Target: Bacterial transcriptional activator domain-containing protein, from Bacteria (the sequence may be one domain of it): MTRAELVQAIDVALAGRWDDAHTIVQRDEADEHAALVHGLLHEIEGDRANAAYWYRRAGRSPSGDDPRAELERLRESLAD
Starting binder, a 77-residue minibinder: SDEAGFKIKYVDFFIDDEGRRLAGIMVRFKGRRYRAHVRLDENGEVVITVDAPEEIAPIIARLLRMKIRPAVERLRQ

Structure prediction before any mutation:
Amino acid sequence: MTRAELVQAIDVALAGRWDDAHTIVQRDEADEHAALVHGLLHEIEGDRANAAYWYRRAGRSPSGDDPRAELERLRESLAD
Amino acid sequence: SDEAGFKIKYVDFFIDDEGRRLAGIMVRFKGRRYRAHVRLDENGEVVITVDAPEEIAPIIARLLRMKIRPAVERLRQ
């Protein structure tokens, strides 16, 4: 999954379009950044068990902080 | 009717921390989004959990049972 596609998924998620963001990240279940975004979407939606699975796929532990802030940080890192 | 206002928005598959295989399903029903999980119990029977008010959840579960045969088949594999 490209950086541009990941940034698009994050922007769509931050706009509150959760279903569209899911469609984007579901295309690449092996990409670690896509898996992290996928987990954060489920955390926003309150599905902790589903989120935990995607965090394991990403190789990263849940932060316990605001998932929207985590999306913003990831977006910033991917944009530059 | 109930069916006219019902749509599956996405389905994904995950494994919980007990090693159980689940389908995560997002539905839209009468303008609102509701989250559901589908799993198989020890006897292979379908268990549907819907995060919705008590008057809505049984309706969504019934409608989901009519549409989730492919998801159930994948859970059995």
């Amino acid at each position: 999954m490209t950086r541009a596609e990941l940034v698009q998924a994050i922007d769509v998620a931050l706009a509150g379009r959760w279903d569209d963001a899911h469609t984007i990240v579901q295309r690449d279940e092996a990409d670690e950044h896509a898996a992290l975004v996928h987990g954060l979407l489920h955390e926003i939606e309150g599905d902790r068990a589903n989120a935990a699975y995607w965090y394991r796929r990403a190789g990263r532990s849940p932060s316990g902080d605001d998932p929207r802030a985590e999306l913003e940080r990831l977006r910033e890192s991917l944009a530059d | 009717s109930d069916e006219a206002g019902f749509k599956i928005k996405y389905v994904d598959f995950f494994i919980d921390d007990e090693g159980r295989r689940l389908a995560g399903i997002m539905v839209r029903f009468k303008g609102r989004r509701y989250r559901a999980h589908v799993r198989l119990d020890e006897n292979g029977e379908v268990v549907i959990t819907v995060d919705a008010p008590e008057e809505i959840a049984p309706i969504i579960a019934r409608l989901l049972r009519m549409k989730i045969r492919p998801a159930v088949e994948r859970l059995r594999q």

Every structure and every outcome below comes from computation; nobody has measured binding for any of these designs.

### Step 1: Y10T

This substitution is predicted to weaken binding by a large margin, so the running best keeps Y10. Y10 sits on the binder's first strand, where it lies against the target's D19, H22 and H42 and hydrogen-bonds to H22 and E45. T10 keeps only a contact with H22. The likely reason is size: threonine has no aromatic ring and is too short to cover the same group of residues.

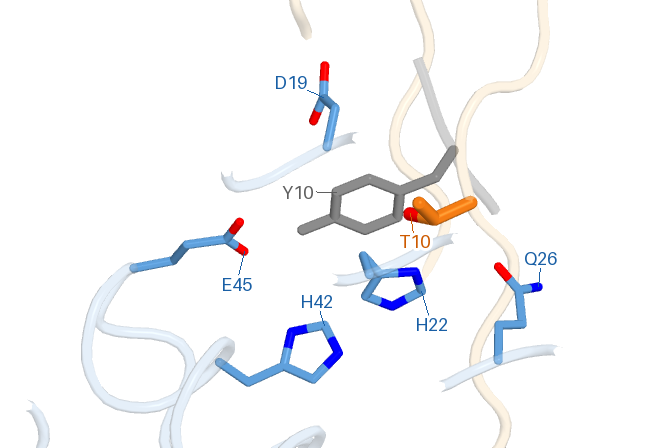
Close-up of Y10T, with the old side chain in gray, the new one in orange and the target's D19, H22, Q26, H42 and E45 in blue. In every panel, a dashed line is a polar contact in that particular model; only those that persist from model to model count as bonds in the text.

### Step 2: R28K

Computed binding stays about level, and the substitution is not carried forward. R28 is on the binder's second strand, at the margin of the interface, with only a faint contact to the target's D19. K28 has no lasting contact with the target at all. Both side chains are positively charged and neither does much here, which probably explains why so little changes.

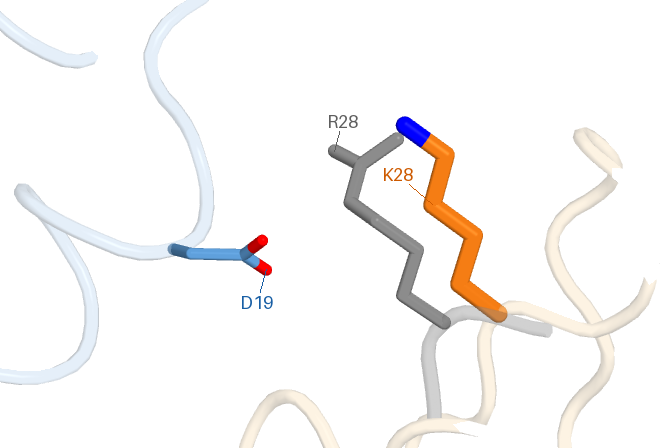
Close-up of R28K beside the target's D19.

### Step 3: F14S/R35Y

The pair scores far below the running best, which keeps F14 and R35. F14, on strand 1, rests against the target's A49, N50 and Y53. R35, on strand 3, lies along G46 and D47, and its side chain hydrogen-bonds to the backbone of G46. The model gives no reliable placement for either new residue, so their contacts can't be read. Serine would offer far less surface than phenylalanine, but this step alone can't say which substitution does the harm.

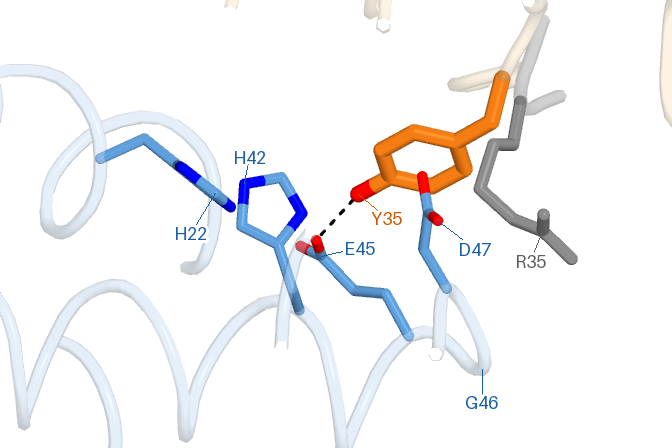
Close-up of R35Y with the target's H22, H42, E45, G46 and D47.

### Step 4: R35P

This one scores above the running best and replaces it, so P35 is carried forward. The proline still sits against the target's D47, but the hydrogen bond to the backbone of G46 and the contact with that residue are gone. Elsewhere, the binder's K9 gains a salt bridge with the target's D19. That new charge pairing may contribute, though the contacts at position 35 itself don't explain the gain.

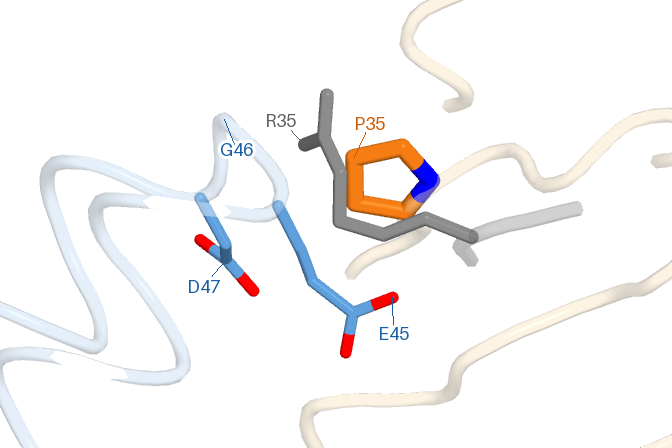
Close-up of R35P with the target's E45, G46 and D47.

### Step 5: F14T

Changed on its own, F14 turns out to matter a great deal: F14T is predicted to destabilize the complex strongly, and F14 stays. The phenylalanine covers the target's A49, N50 and Y53, while T14 has no pose the model trusts. Threonine is smaller and has no ring, so it probably can't fill the space the phenylalanine occupies.

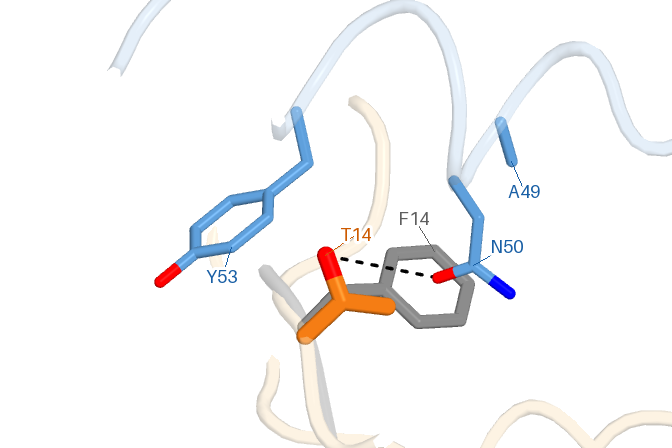
Close-up of F14T with the target's A49, N50 and Y53.

### Step 6: F14N

Computed binding goes down sharply again, and the running best is unchanged. Asparagine is polar as well as small. It could in principle hydrogen-bond, but the model finds no dependable position for it beside A49, N50 and Y53. The inference from step 5 still fits: this spot seems to need a bulky, greasy side chain more than a polar one.

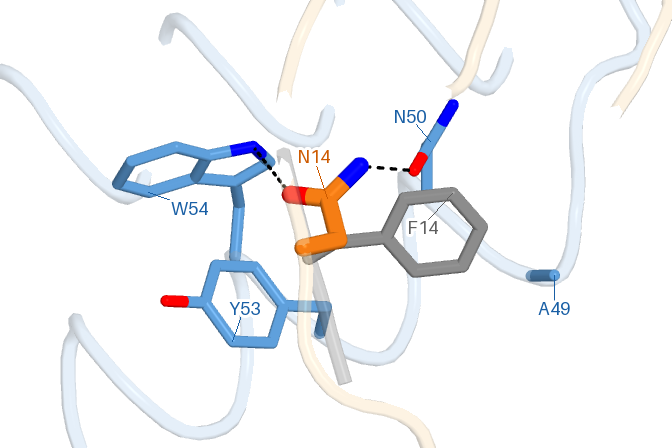
Close-up of F14N with the target's A49, N50, Y53 and W54.

### Step 7: R33N

R33N scores below the running best, a plain loss rather than a collapse, and R33 is retained. R33, on the binder's third strand, forms salt bridges with two acidic target residues, D19 and E45. N33 keeps a hydrogen bond to E45 but has no listed contact with D19. Asparagine carries no charge, so losing the attraction to both acids is a reasonable explanation.

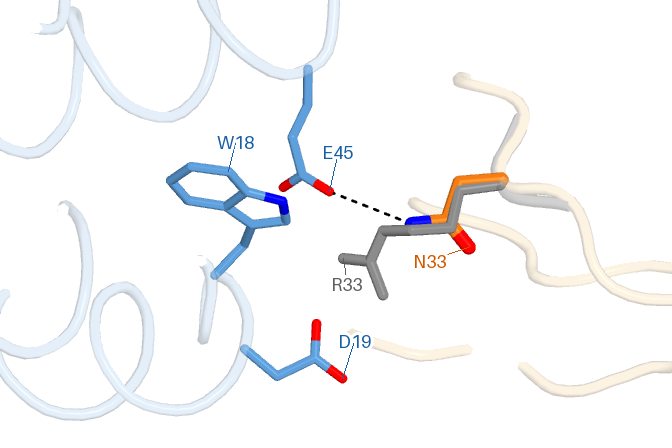
Close-up of R33N with the target's W18, D19 and E45.

### Step 8: G24L

This substitution is predicted to weaken binding by a wide margin, and G24 stays. G24 is on strand 2 and only grazes the target's N50, so no important contact is being removed. L24 can't be placed with confidence. Glycine has no side chain, so the added bulk of leucine may simply not fit, but the contacts can't confirm that.

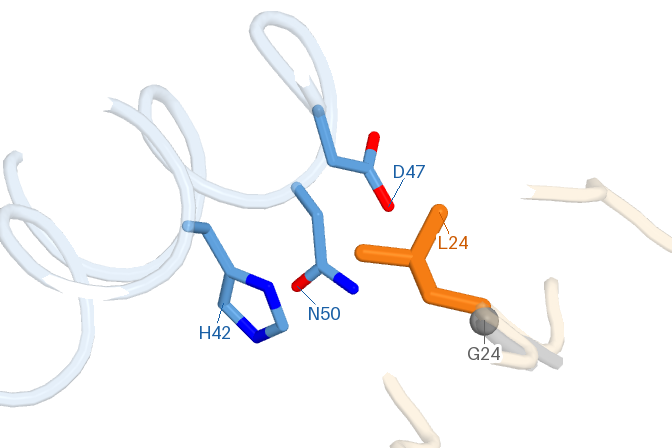
Close-up of G24L, the variant laid onto the earlier design's pose, with the target's H42, D47 and N50.

### Step 9: D12H

The computed outcome is far worse, and D12 remains in the running best. D12, on strand 1, hydrogen-bonds to the target's H38, H42 and N50. H12 looks busier on paper: it lies against H22, Q26, H38 and H42, hydrogen-bonds to the last three, and Y10 gains a contact with E45. What it loses is the negative charge, which probably suits a cluster of target histidines better than another histidine does. More contacts do not mean a better prediction.

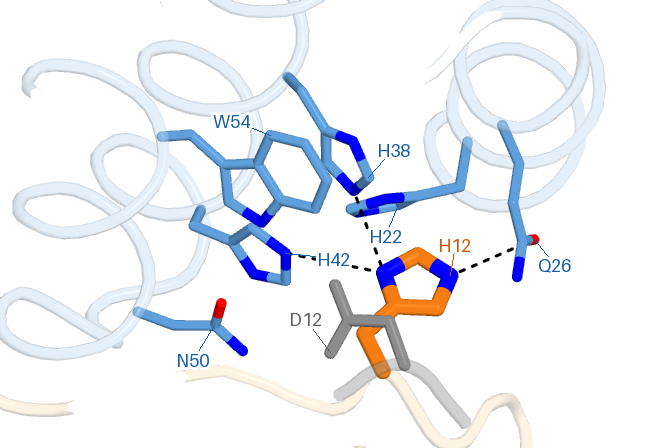
Close-up of D12H with the target's H22, Q26, H38, H42, N50 and W54.

### Step 10: F14I/D51E

Together these are predicted to destabilize the complex strongly, and neither is kept. I14 still touches the target's N50 and Y53 but loses A49. In a loop, residue 51 has the same marginal contact with G46 before and after, and D12 gains a contact with N50. Isoleucine is greasy but not aromatic, so the missing ring may be what counts, although the pair was never separated.

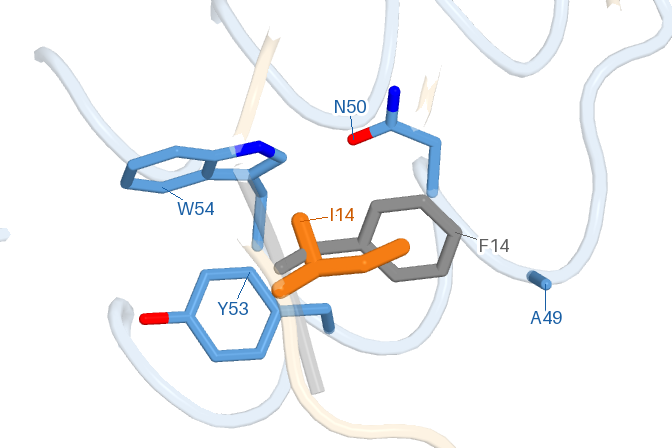
Close-up of F14I with the target's A49, N50, Y53 and W54.

### Step 11: F14L/G24N

Another pair, and computed binding drops far below the running best, which holds on to F14 and G24. The model can't settle either new side chain. Leucine brings grease without a ring at position 14, and asparagine brings bulk where glycine had none. Either could be at fault, and this step doesn't separate them.

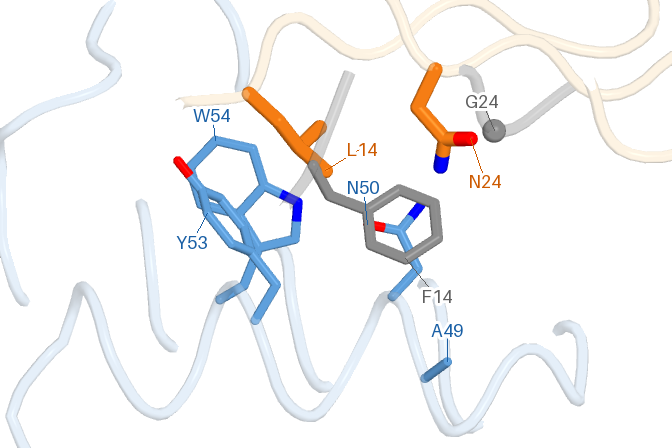
Close-up of F14L and G24N with the target's A49, N50, Y53 and W54.

### Step 12: F14N/R33S

This pair scores far below the running best, so F14 and R33 both stay. F14N was already that damaging by itself in step 6, so the result says little about R33S. Serine would remove the positive charge that R33 offers the target's D19 and E45, but neither new residue has a trustworthy pose.

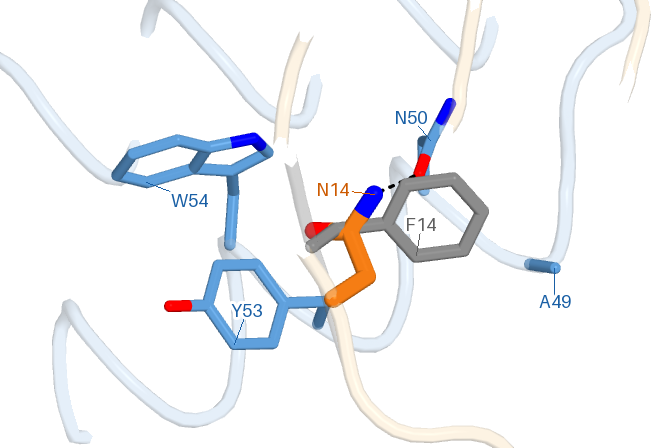
Close-up of F14N with the target's A49, N50, Y53 and W54.

### Step 13: V11H/P35N

The pair is predicted to strengthen binding, and both substitutions carry forward into a new running best. On strand 1, residue 11 keeps its backbone hydrogen bond to the target's Q26 whether it is valine or histidine. At position 35, N35 still rests on D47 and its side chain adds a hydrogen bond to the backbone of E45, which proline's side chain could not make. Y10 loses its contact with H42. The new hydrogen bond is a plausible source of the gain, but the two substitutions are not tested apart.

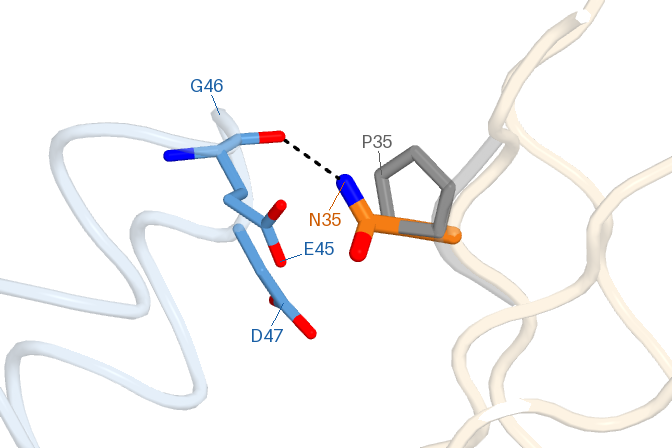
Close-up of P35N with the target's E45, G46 and D47.

### Step 14: D12A/I15Q

Computed binding falls a long way, and D12 and I15 are kept. In the running best, D12 sits against the target's H22 and H38 and hydrogen-bonds to H38, H42, N50 and W54. A12 retains only faint contacts. Q15 keeps what I15 had: contact with Y53 and a backbone hydrogen bond to R56. Y10 gains a hydrogen bond to H22. The contacts point to the lost acid at position 12, but the pair leaves some doubt.

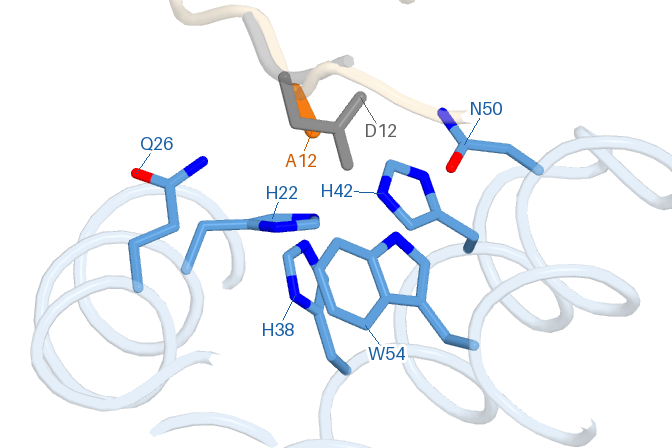
Close-up of D12A with the target's H22, Q26, H38, H42, N50 and W54.

### Step 15: N35D

N35D is predicted to weaken binding severely, and N35 stays. The two side chains are close in size, but aspartate is negatively charged, and its neighbours on the target include the acids E45 and D47. Repulsion is the likely problem. The model has no firm pose for D35, so the fate of the hydrogen bond to E45's backbone is unclear.

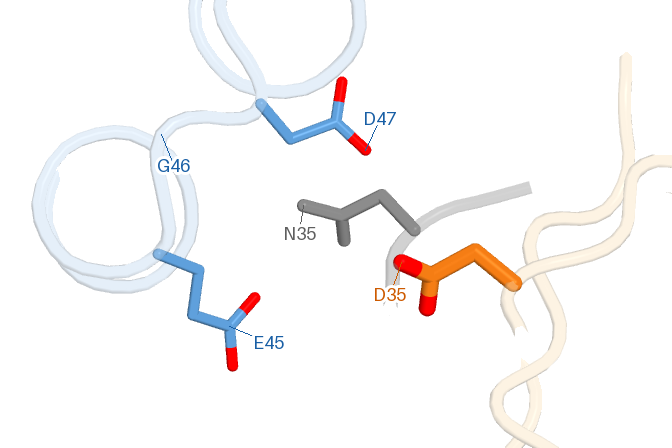
Close-up of N35D with the target's E45, G46 and D47.

### Step 16: D17M

The variant scores far below the running best, and D17 is retained. D17 is in a loop and comes only marginally near the target's R56. Swapping an acid for a greasy side chain removes a charge that might favour that arginine, but so slight a contact doesn't really account for so large a drop.

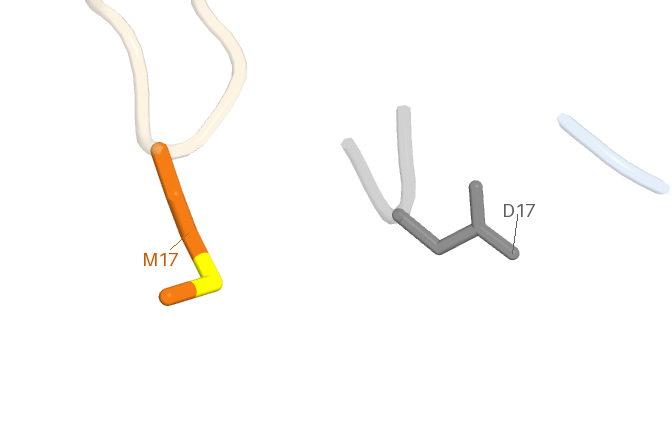
Close-up of D17M, the variant laid onto the earlier design's pose, with no target residue close enough to be drawn.

### Step 17: Y10W/M26Q

These two together are predicted to destabilize the complex strongly, so Y10 and M26 remain. Y10 lies against the target's D19 and H22 and hydrogen-bonds to E45, while M26, on strand 2, also rests on E45. Neither replacement is placed reliably. Tryptophan keeps an aromatic character but is larger, and may not fit where tyrosine does. M26Q could equally be responsible.

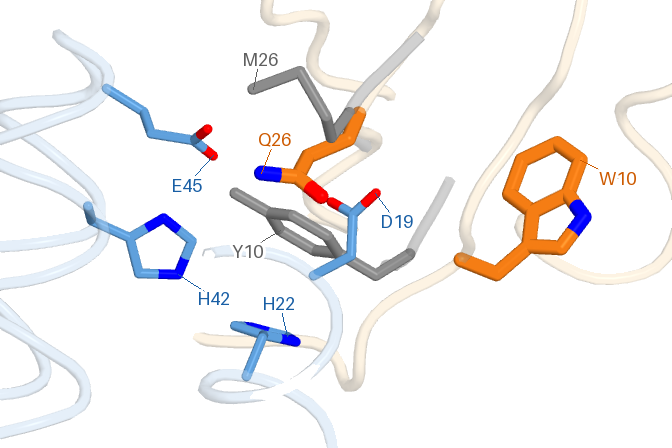
Close-up of Y10W and M26Q, the variant laid onto the earlier design's pose, with the target's D19, H22, H42 and E45.

### Step 18: D16E/D51Y

Computed binding is far lower for this pair, and the running best stands. D16, at the end of strand 1, only skims the target's R56, and D51, in its loop, only skims G46. Neither new side chain has a credible pose. With such thin contacts to begin with, the interface doesn't explain the loss or show which substitution causes it.

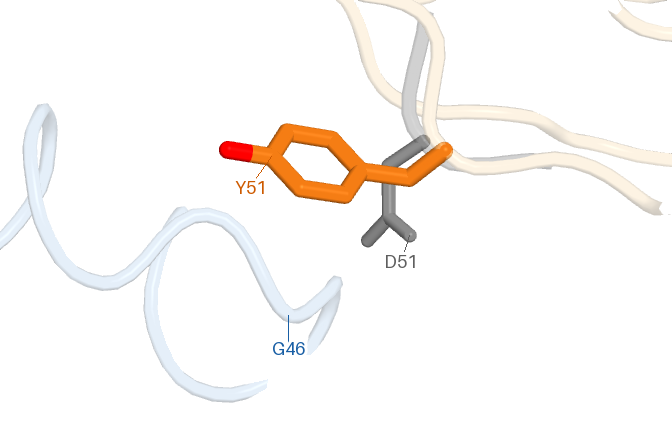
Close-up of D51Y, the variant laid onto the earlier design's pose, with the target's G46.

### The overall best

The design from step 13 is the overall best. It differs from the start by V11H and R35N, and is predicted to bind far better than the start does.

Final binder: SDEAGFKIKYHDFFIDDEGRRLAGIMVRFKGRRYNAHVRLDENGEVVITVDAPEEIAPIIARLLRMKIRPAVERLRQ

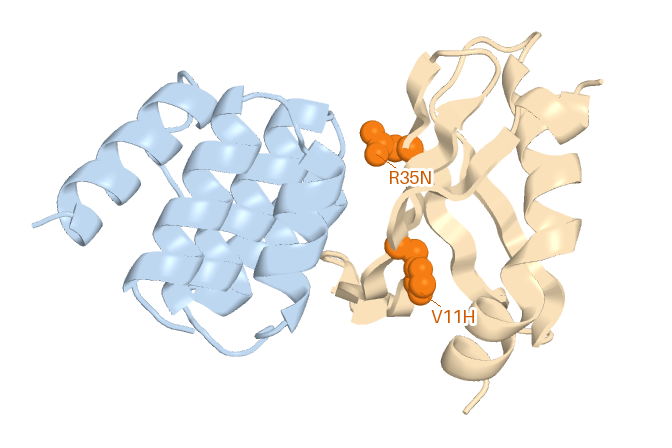
The whole final complex, with the target pale blue, the binder pale orange and the side chains that differ from the start shown as orange spheres.

### What this target wants from a binder

The predictions favor a first strand that carries most of the interface. At position 14 they favor phenylalanine against the target's A49, N50 and Y53: threonine and asparagine each fail alone, and serine, isoleucine and leucine fail in pairs. At position 12 they favor an acid facing H22, H38 and H42. Histidine is far worse there despite its many contacts, and alanine fails alongside I15Q. At position 10 they favor tyrosine. Threonine is clearly too little, while the case against tryptophan is clouded by M26Q.

Around the target's acids D19 and E45, a positive charge at position 33 is favored, and K9 plays a similar part with D19. Near E45 and D47, position 35 does best with a small, neutral, polar side chain such as asparagine, though its gain came together with V11H. Arginine scores below proline there, and aspartate is to be avoided.

The predictions also favor leaving G24 and D17 alone, even though their contacts are too slight to say why.